The target was a GNAT family N-acetyltransferase from Bacillales, a member of an enzyme family that typically transfers acetyl groups from acetyl-CoA. Its site combined helices, a strand and several loops, and the binder was a 117-residue nanobody.

Target sequence: MSIYYASSKEDITKDALQELFLSVEWESGKYPNELLQAIGGSHSIVTAWEGGKLVGLINALSDGVLTVYFHYMLINPSYQSIGIGKEMMNIMLDRYKGCKTKVLISYPHAKDFYNKFGFNTEDGATPMFISELI

Starting nanobody: QVQLVESGGGLVQPGGSLRLSCAASRSLSRGYSYGWYRQAPGKERESVASHDPTLGTFYADSVKGRFTISRDNAKNTVYLQMNSLKPEDTAVYYCTTQKLGSFSISWGQGTQVTVSS

Co-folded model of the target and the binder:
């Protein structure tokens, strides 16, 4: 299995995004036009491909200087546990190594994955939401 | 809200095996995460094994290679297969689940596992 990693937003189609997001049952996949706009509005992305198939994505929102927030992080279920998540995260951490604050919001059952990269919860800060979580 | 009921705990000798079951009150589609946590007396609850729909399956280093998390969608049941059990695996084991996109996490009541000669 040969996985190719890219950062170009121009190669992402609406259909590819929809297929990827619906493969994990993420609600945003039901809104492919909005999803494409959201990904296009990211500061940067990393995509993972097998042949012409989009199989992984991480996006970053950032000022490019002090802070980066990683929002979407997902891998097609058939391509999980083969190192794609680690590779995409390593690419992002190297890209944003100059940022003093790197933040994400993990679902509880993914926390161990992010802990391996040095992300931790902090008792002195409470995340606060107004969210519908598409 | 999903209700979870664990079973399959008990007393077992070191080197033995157990399979824990976690029956869910409703179907868990592939968009649900699920996991097992454990808590020994006087210790904090720790993650043992988990499956996240977006990233895959993860194990604590202390159980990797010995424990396997799985599910049977037809039975709405999550399993933890525990092989090569050690005294340090003694704990109450809790099942959890959460739908992707929800802030609500469900916990079972726990099942006791005791590994002792």
């Amino acid at each position: 299995m040969s996985i190719y990693y890219a950062s170009s937003k121009e190669d992402i189609t609406k259909d590819a995004l929809q297929e990827l997001f619906l493969s994990v049952e993420w609600e945003s996949g039901k809104y492919p036009n909005e999803l494409l706009q959201a990904i296009g509005g990211s500061h940067s992305i990393v995509t993972a491909w097998e042949g012409g198939k989009l199989v992984g994505l991480i996006n970053a929102l950032s000022d490019g200087v002090l802070t980066v927030y990683f929002h979407y992080m997902l891998i097609n279920p058939s391509y999980q546990s083969i190192g794609i998540g680690k590779e995409m995260m390593n690419i992002m951490l190297d890209r944003y190594k100059g940022c003093k604050t790197k933040v994400l919001i993990s679902y509880p059952h993914a926390k161990d994955f992010y802990n391996k990269f040095g992300f931790n919860t902090e008792d002195g800060a409470t995340p606060m939401f107004i969210s519908e979580l598409i | 809200q999903v209700q979870l009921v664990e079973s399959g705990g008990g007393l077992v000798q070191p080197g033995g095996s157990l399979r824990l079951s976690c029956a869910a009150s409703r179907s868990l589609s592939r968009g649900y995460s699920y996991g097992w946590y454990r808590q020994a007396p006087g210790k904090e609850r720790e993650s043992v094994a988990s499956h996240d729909p977006t990233l895959g399956t993860f194990y604590a280093d202390s159980v990797k290679g010995r424990f396997t998390i799985s599910r049977d969608n037809a039975k709405n049941t999550v399993y933890l297969q525990m092989n090569s059990l050690k005294p340090e695996d003694t704990a109450v084991y809790y099942c959890t689940t959460q739908k992707l996109g929800s802030f609500s996490i469900s916990w079972g009541q726990g099942t006791q596992v005791t590994v002792s000669s």

All structures and outcomes were computed, not measured, with each change in binding reflecting how a structure prediction model rated the interface. Numbering runs sequentially along each chain, without an antibody scheme.

In the starting model, the nanobody's CDR1 loop hydrogen-bonded to target Glu25 and His109. CDR2 lay against the target strand from Met73 to Ile75, also reaching Gln80, Phe113 and Tyr114. CDR3 covered target Val24, Trp26, Tyr107, Pro108 and the loop around Phe129.

## Variant 1: positions 50 and 52

Ser50Pro + Asp52Asn was predicted to bind far worse than the starting design, which remained the running best. Proline, having no hydroxyl, lost the hydrogen bond from binder Ser50 to the backbone of target His109. Binder Asn52 rested against target His109 and Ala110, but binder Gly35 and Arg30 lost their bonds to target His109 and Ser23, respectively. Proline may also have strained the nanobody's strand.

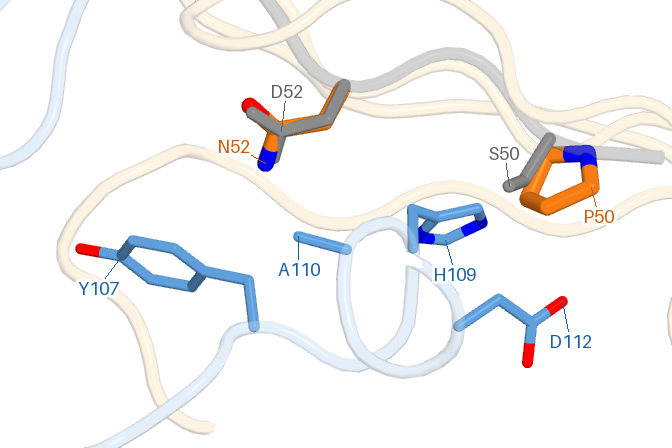
Ser50Pro + Asp52Asn near target His109 and Ala110, with old side chains gray, new ones orange and target residues blue. These views use one predicted model apiece and draw its polar contacts as dashes; some don't hold up in repeat predictions, and the text doesn't count them.

## Variant 2: positions 34 and 35

Tyr34Asp + Gly35Tyr improved the modelled interface and became the running best. Binder position 34 went from grazing target His109 to making no consistent contact, while Tyr35 lay against that histidine in place of glycine's backbone hydrogen bond. Binder Asp52 left target Ala110 and replaced binder Thr96 as a hydrogen-bond partner of His109, and binder Gln98 gained contact with target Tyr107. A side chain at 35 may have enclosed the histidine better.

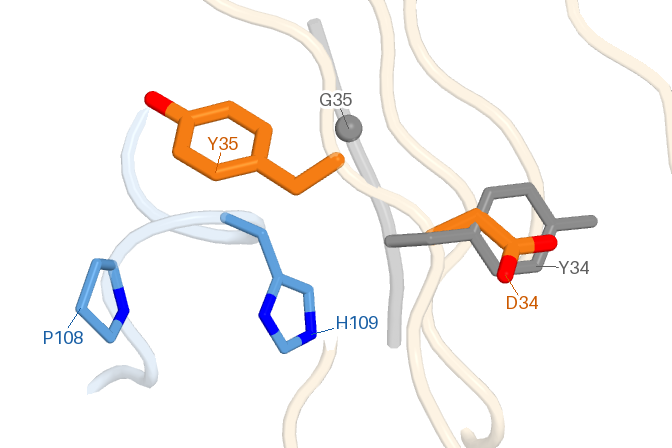
Tyr34Asp + Gly35Tyr beside target Pro108 and His109.

## Variant 3: positions 30 and 102

With Arg30Gly + Ser102Thr, computed binding fell sharply. Binder Arg30 had hydrogen-bonded to the backbone of target Ser23 and lain against Glu25, whereas binder Ser102 had only brushed target Tyr107. That made the arginine the likelier loss, but the model could not place this variant reliably enough to show new contacts.

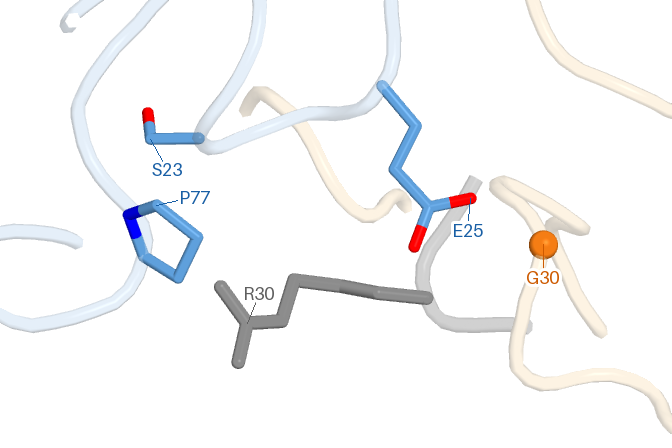
Arg30Gly laid onto the earlier design's pose, with target Ser23, Glu25 and Pro77.

## Variant 4: positions 29 and 53

Ser29Arg + Pro53Met was much less likely to bind, by the model. Binder Ser29 had hydrogen-bonded to target Glu25, which arginine hardly touched despite its opposite charge. Binder Met53 kept the backbone bond to target Gln80 and added contact with Val24 and Glu25, while binder Arg30 lost its Ser23 bond and Glu25 packing. The longer side chains may have crowded CDR1.

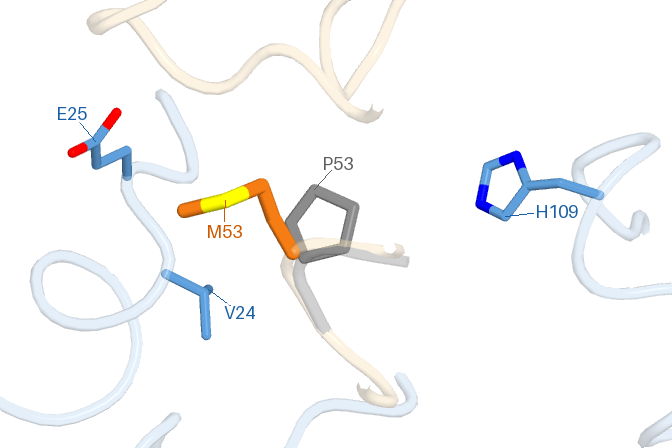
Pro53Met with target Val24, Glu25 and His109.

## Variant 5: positions 34 and 35

Asp34Tyr + Tyr35Asn was predicted to bind better and became the running best. The restored binder Tyr34 made no consistent target contact, and Asn35 lay against target His109 as tyrosine had. Binder Tyr37, in the framework, gained a hydrogen bond to the His109 backbone, while binder Ser33 lost its bond to that residue. The smaller asparagine perhaps supported the histidine while leaving room for Tyr37. Only Gly35Asn now separated the design from the start.

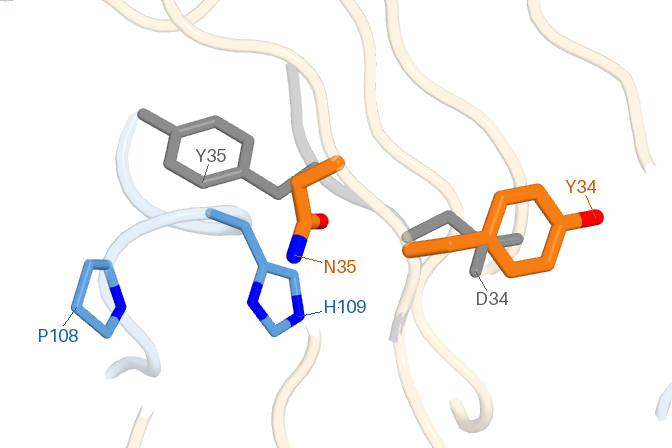
Asp34Tyr + Tyr35Asn beside target Pro108 and His109.

## Variant 6: positions 53 and 56

Pro53Phe + Gly56Glu made the modelled interface deteriorate severely. Both original residues had hydrogen-bonded through their backbones to target Gln80, and the variant had no dependable placement. Proline and glycine often set the shape of a turn, so replacing them may have distorted CDR2.

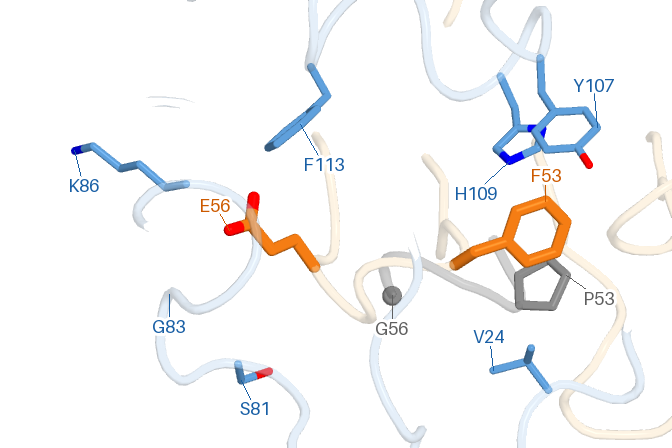
Pro53Phe + Gly56Glu with target residues including Val24, Ser81 and Gly83.

## Variant 7: positions 30 and 33

Arg30His + Ser33Thr was predicted to impair binding greatly. Binder His30 kept the backbone bond to target Glu25 but lacked arginine's packing there and its bond to target Ser23, and binder Ser29 also let go of Glu25. Binder Thr33 touched target His109 much as serine had. Histidine probably lacked arginine's reach, and a new bond from binder Asn35 to His109 did not compensate.

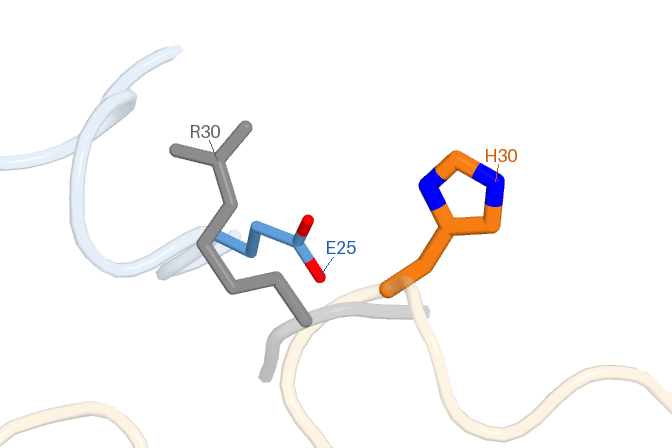
Arg30His near target Glu25, with the old binder laid onto the new pose.

## Variant 8: positions 52 and 57

Asp52Thr + Thr57Arg sent computed binding steeply down. Binder Thr52 still touched target His109 but lost aspartate's hydrogen bond, and position 57 stayed at the fringe of target Ser81. Binder Tyr37 and Thr54 also lost their bonds to the target backbone at His109 and Met73, suggesting that the disturbance spread to neighboring contacts.

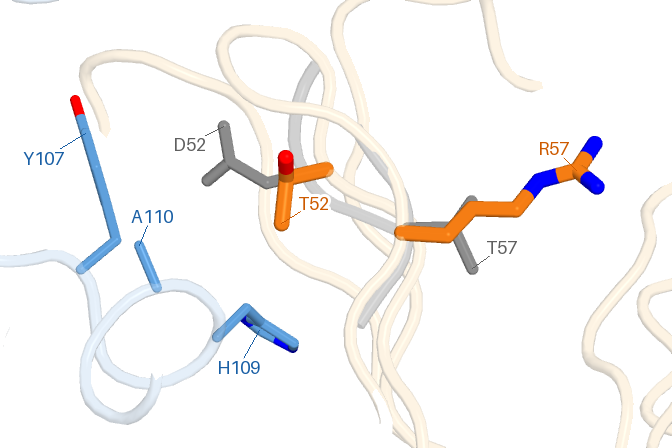
Asp52Thr + Thr57Arg with target Tyr107, His109 and Ala110.

## Variant 9: positions 29 and 98

Ser29Tyr + Gln98Glu was predicted to bind far worse. Binder Tyr29 lost serine's hydrogen bond to target Glu25, binder Arg30 released target Ser23, and binder Gly31 switched its backbone bond from Glu25 to target Val24. Binder Glu98 kept glutamine's contact with target Tyr107. The changes pointed to a displaced CDR1, though the added charge could also have contributed.

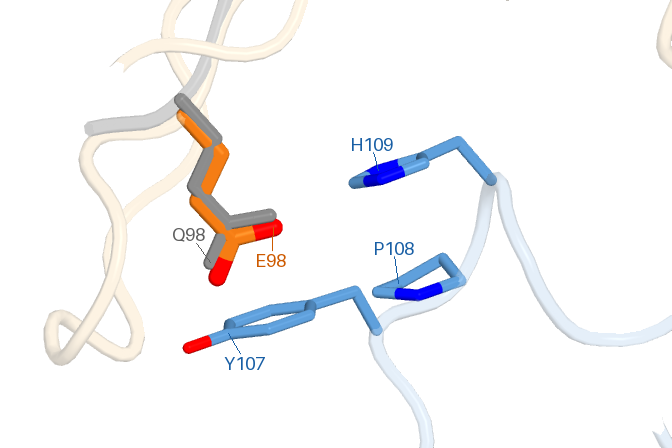
Gln98Glu beside target Tyr107, Pro108 and His109.

## Variant 10: positions 52 and 56

By the model, Asp52Ala + Gly56Glu was far less likely to bind. No reliable arrangement of the complex emerged. Alanine could not supply the side-chain bond from binder Asp52 to target His109, and glutamate may have disfavored the backbone shape that let binder Gly56 reach target Gln80.

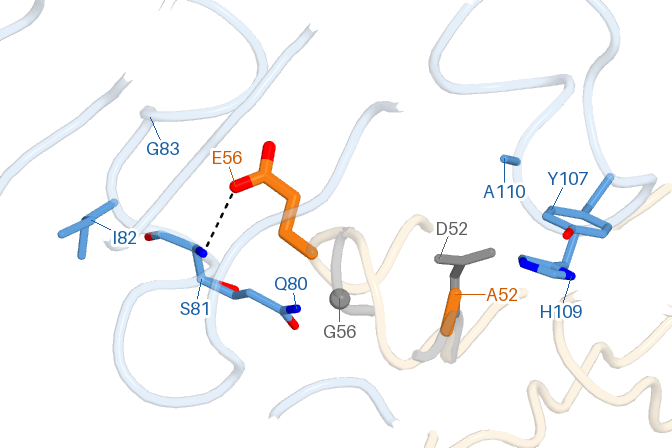
Asp52Ala + Gly56Glu with target residues including Gln80, Ser81 and His109.

## Variant 11: positions 52 and 100

Asp52Phe + Leu100Ser caused a large drop in computed binding. A bulky ring replaced a polar partner of target His109, and a small hydroxyl side chain replaced the leucine that had covered target Val24, Trp26 and Tyr107. Either was plausibly costly, but the binder's position was too uncertain to tell.

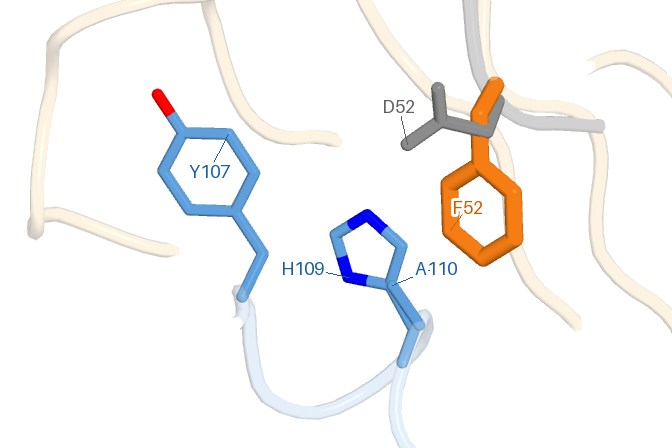
Asp52Phe with target Tyr107, His109 and Ala110.

## Variant 12: positions 53 and 103

With Pro53Ala + Phe103Met, the modelled interface deteriorated greatly. Binder Ala53 retained the backbone bond to target Gln80, and binder Met103 stayed on target Phe129 while exchanging Ser131 for Leu133. These modest shifts did not explain the result; proline's rigidity or phenylalanine's flat ring may have mattered.

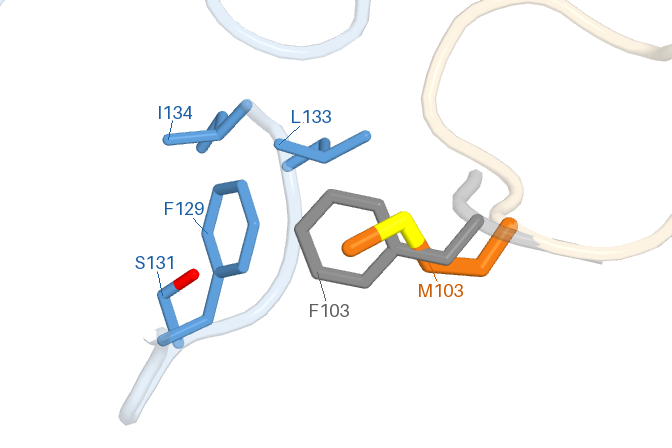
Phe103Met near target Phe129, Ser131, Leu133 and Ile134.

## Variant 13: positions 52 and 98

Asp52Ile + Gln98Ser was predicted to impair binding severely. Binder Ile52 touched target His109 and Ala110 but had no polar group to bond with the histidine. Binder Ser98 contacted target Pro108 instead of Tyr107. Binder Tyr37, Thr54 and Gly101 lost hydrogen bonds, which new ones from binder Ser33 and Thr96 to His109 apparently could not offset.

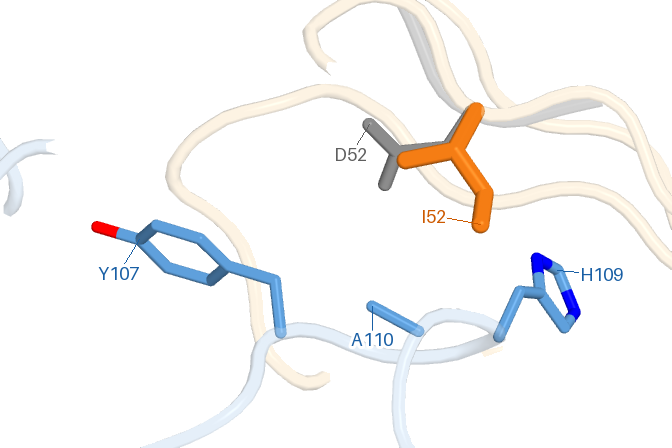
Asp52Ile with target Tyr107, His109 and Ala110.

## Variant 14: positions 35 and 98

Asn35Gly + Gln98Leu lowered computed binding. Binder Leu98 kept contact with target Tyr107 and added Pro108. With glycine back, target His109 largely returned to its starting partners, bonding to binder Ser33, Gly35 and Thr96 instead of Tyr37 and Asp52. This suggested that the identity of its partners mattered more than their number, although the leucine's effect was not isolated.

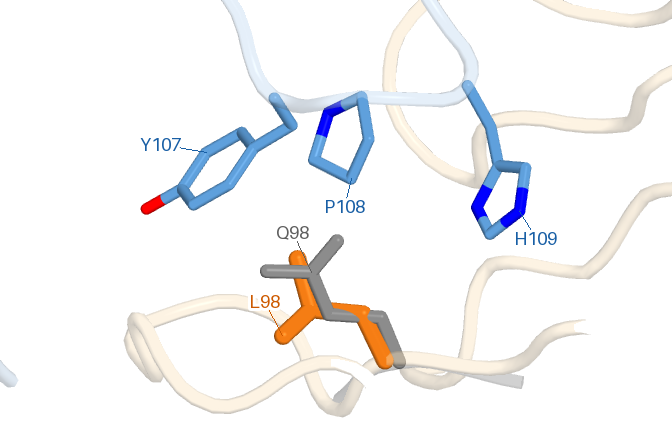
Gln98Leu beside target Tyr107, Pro108 and His109.

## Variant 15: positions 52 and 58

Asp52Gly + Phe58Met was predicted to bind worse. Binder Gly52 only skimmed target His109, which lost its bonds to both the aspartate and binder Tyr37. Binder Met58 kept the contact with target Phe113 and added Ala110, while binder Arg30 lost its bond to target Ser23. The extra packing seemingly did not repay the polar losses.

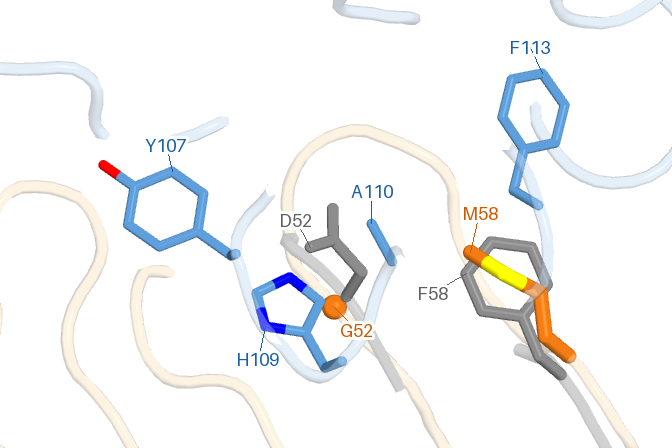
Asp52Gly + Phe58Met near target His109, Ala110 and Phe113.

## Variant 16: positions 50 and 56

Ser50Thr + Gly56Asp was much less likely to bind, according to the model. Binder Thr50 bonded to the backbone of target His109, a residue serine had scarcely touched, and binder Asp56 bonded to the backbone of target Ser81. However, target Gln80 lost its bonds to the binder backbone at both 54 and 56, again suggesting that the turn depended on glycine.

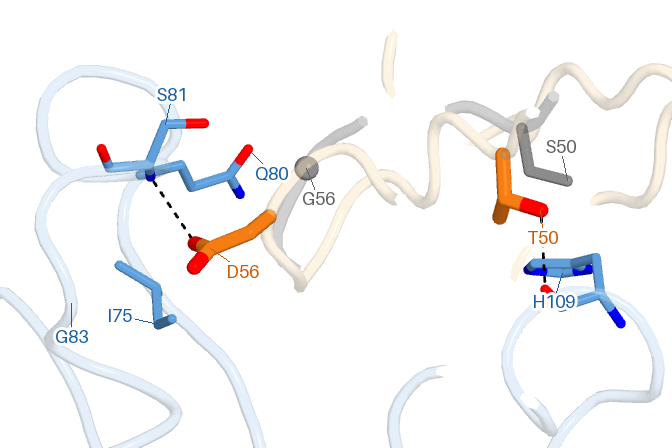
Ser50Thr + Gly56Asp with target residues including Gln80, Ser81 and His109.

## Variant 17: positions 31 and 55

Computed binding fell steeply with Gly31Val + Leu55Phe. Binder Val31 pressed against target Val24 and Glu25 in place of glycine's backbone bond, and binder Arg30 shifted from target Ser23 toward Pro77 and Ser78. Binder Phe55 kept leucine's contacts with target Met73, Phe113 and Tyr114 and added Ala110. The rearranged CDR1 seemed the likelier cause, though the larger ring could not be excluded.

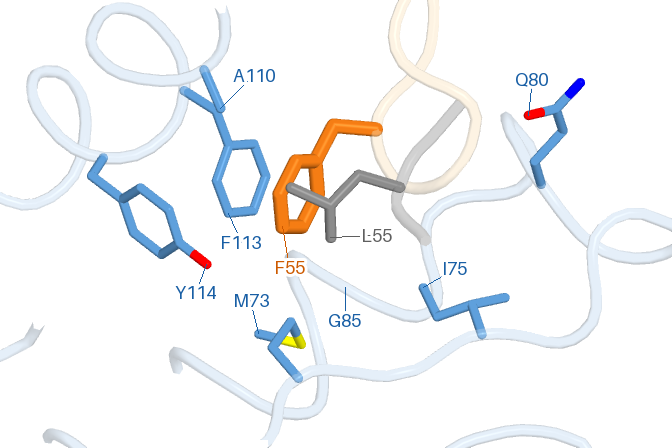
Leu55Phe among target residues including Met73, Ala110, Phe113 and Tyr114.

## The overall best and what the predictions favored

The overall best was variant 5, which had a confidently modelled interface and was predicted to bind better than the start. Because Tyr34 had been restored, that net gain belonged to Gly35Asn alone.

Final nanobody: QVQLVESGGGLVQPGGSLRLSCAASRSLSRGYSYNWYRQAPGKERESVASHDPTLGTFYADSVKGRFTISRDNAKNTVYLQMNSLKPEDTAVYYCTTQKLGSFSISWGQGTQVTVSS

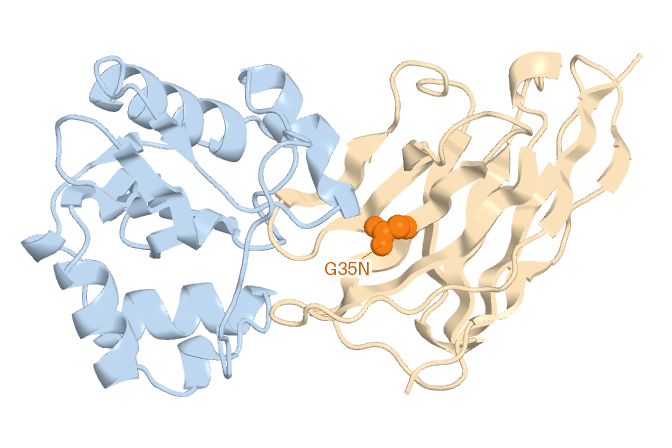
The final complex, with the target pale blue, the binder pale orange and the Gly35Asn side chain as orange spheres.

The predictions favored a polar enclosure for target His109: a compact amide at binder 35, aspartate at 52 bonding to the histidine, and tyrosine at 37 bonding to its backbone. At target Ser23 and Glu25, they favored a small hydroxyl at binder 29, a long arginine at 30 and glycine at 31. In CDR2, they favored Pro53 and Gly56 presenting backbone groups to target Gln80, with binder Thr54, never varied, bonding to the target strand.

Nonpolar side chains carried much of the rest: binder Leu55 on target Met73, Phe113 and Tyr114, binder Phe58 on target Phe113, binder Leu100 on target Val24, Trp26 and Tyr107, and binder Phe103 on target Phe129. A neutral glutamine at binder 98 also lay against target Tyr107.

The predictions argued against bulk at binder 29 or 31, shortening Arg30, and replacing Asp52, Pro53 or Gly56. These cautions were inferences from paired substitutions, with the most repeated evidence at position 52. New contacts generally failed to raise computed binding when they came at the expense of the hydrogen bonds around target Glu25 and Gln80, or those from binder Tyr37 and Asp52 to target His109.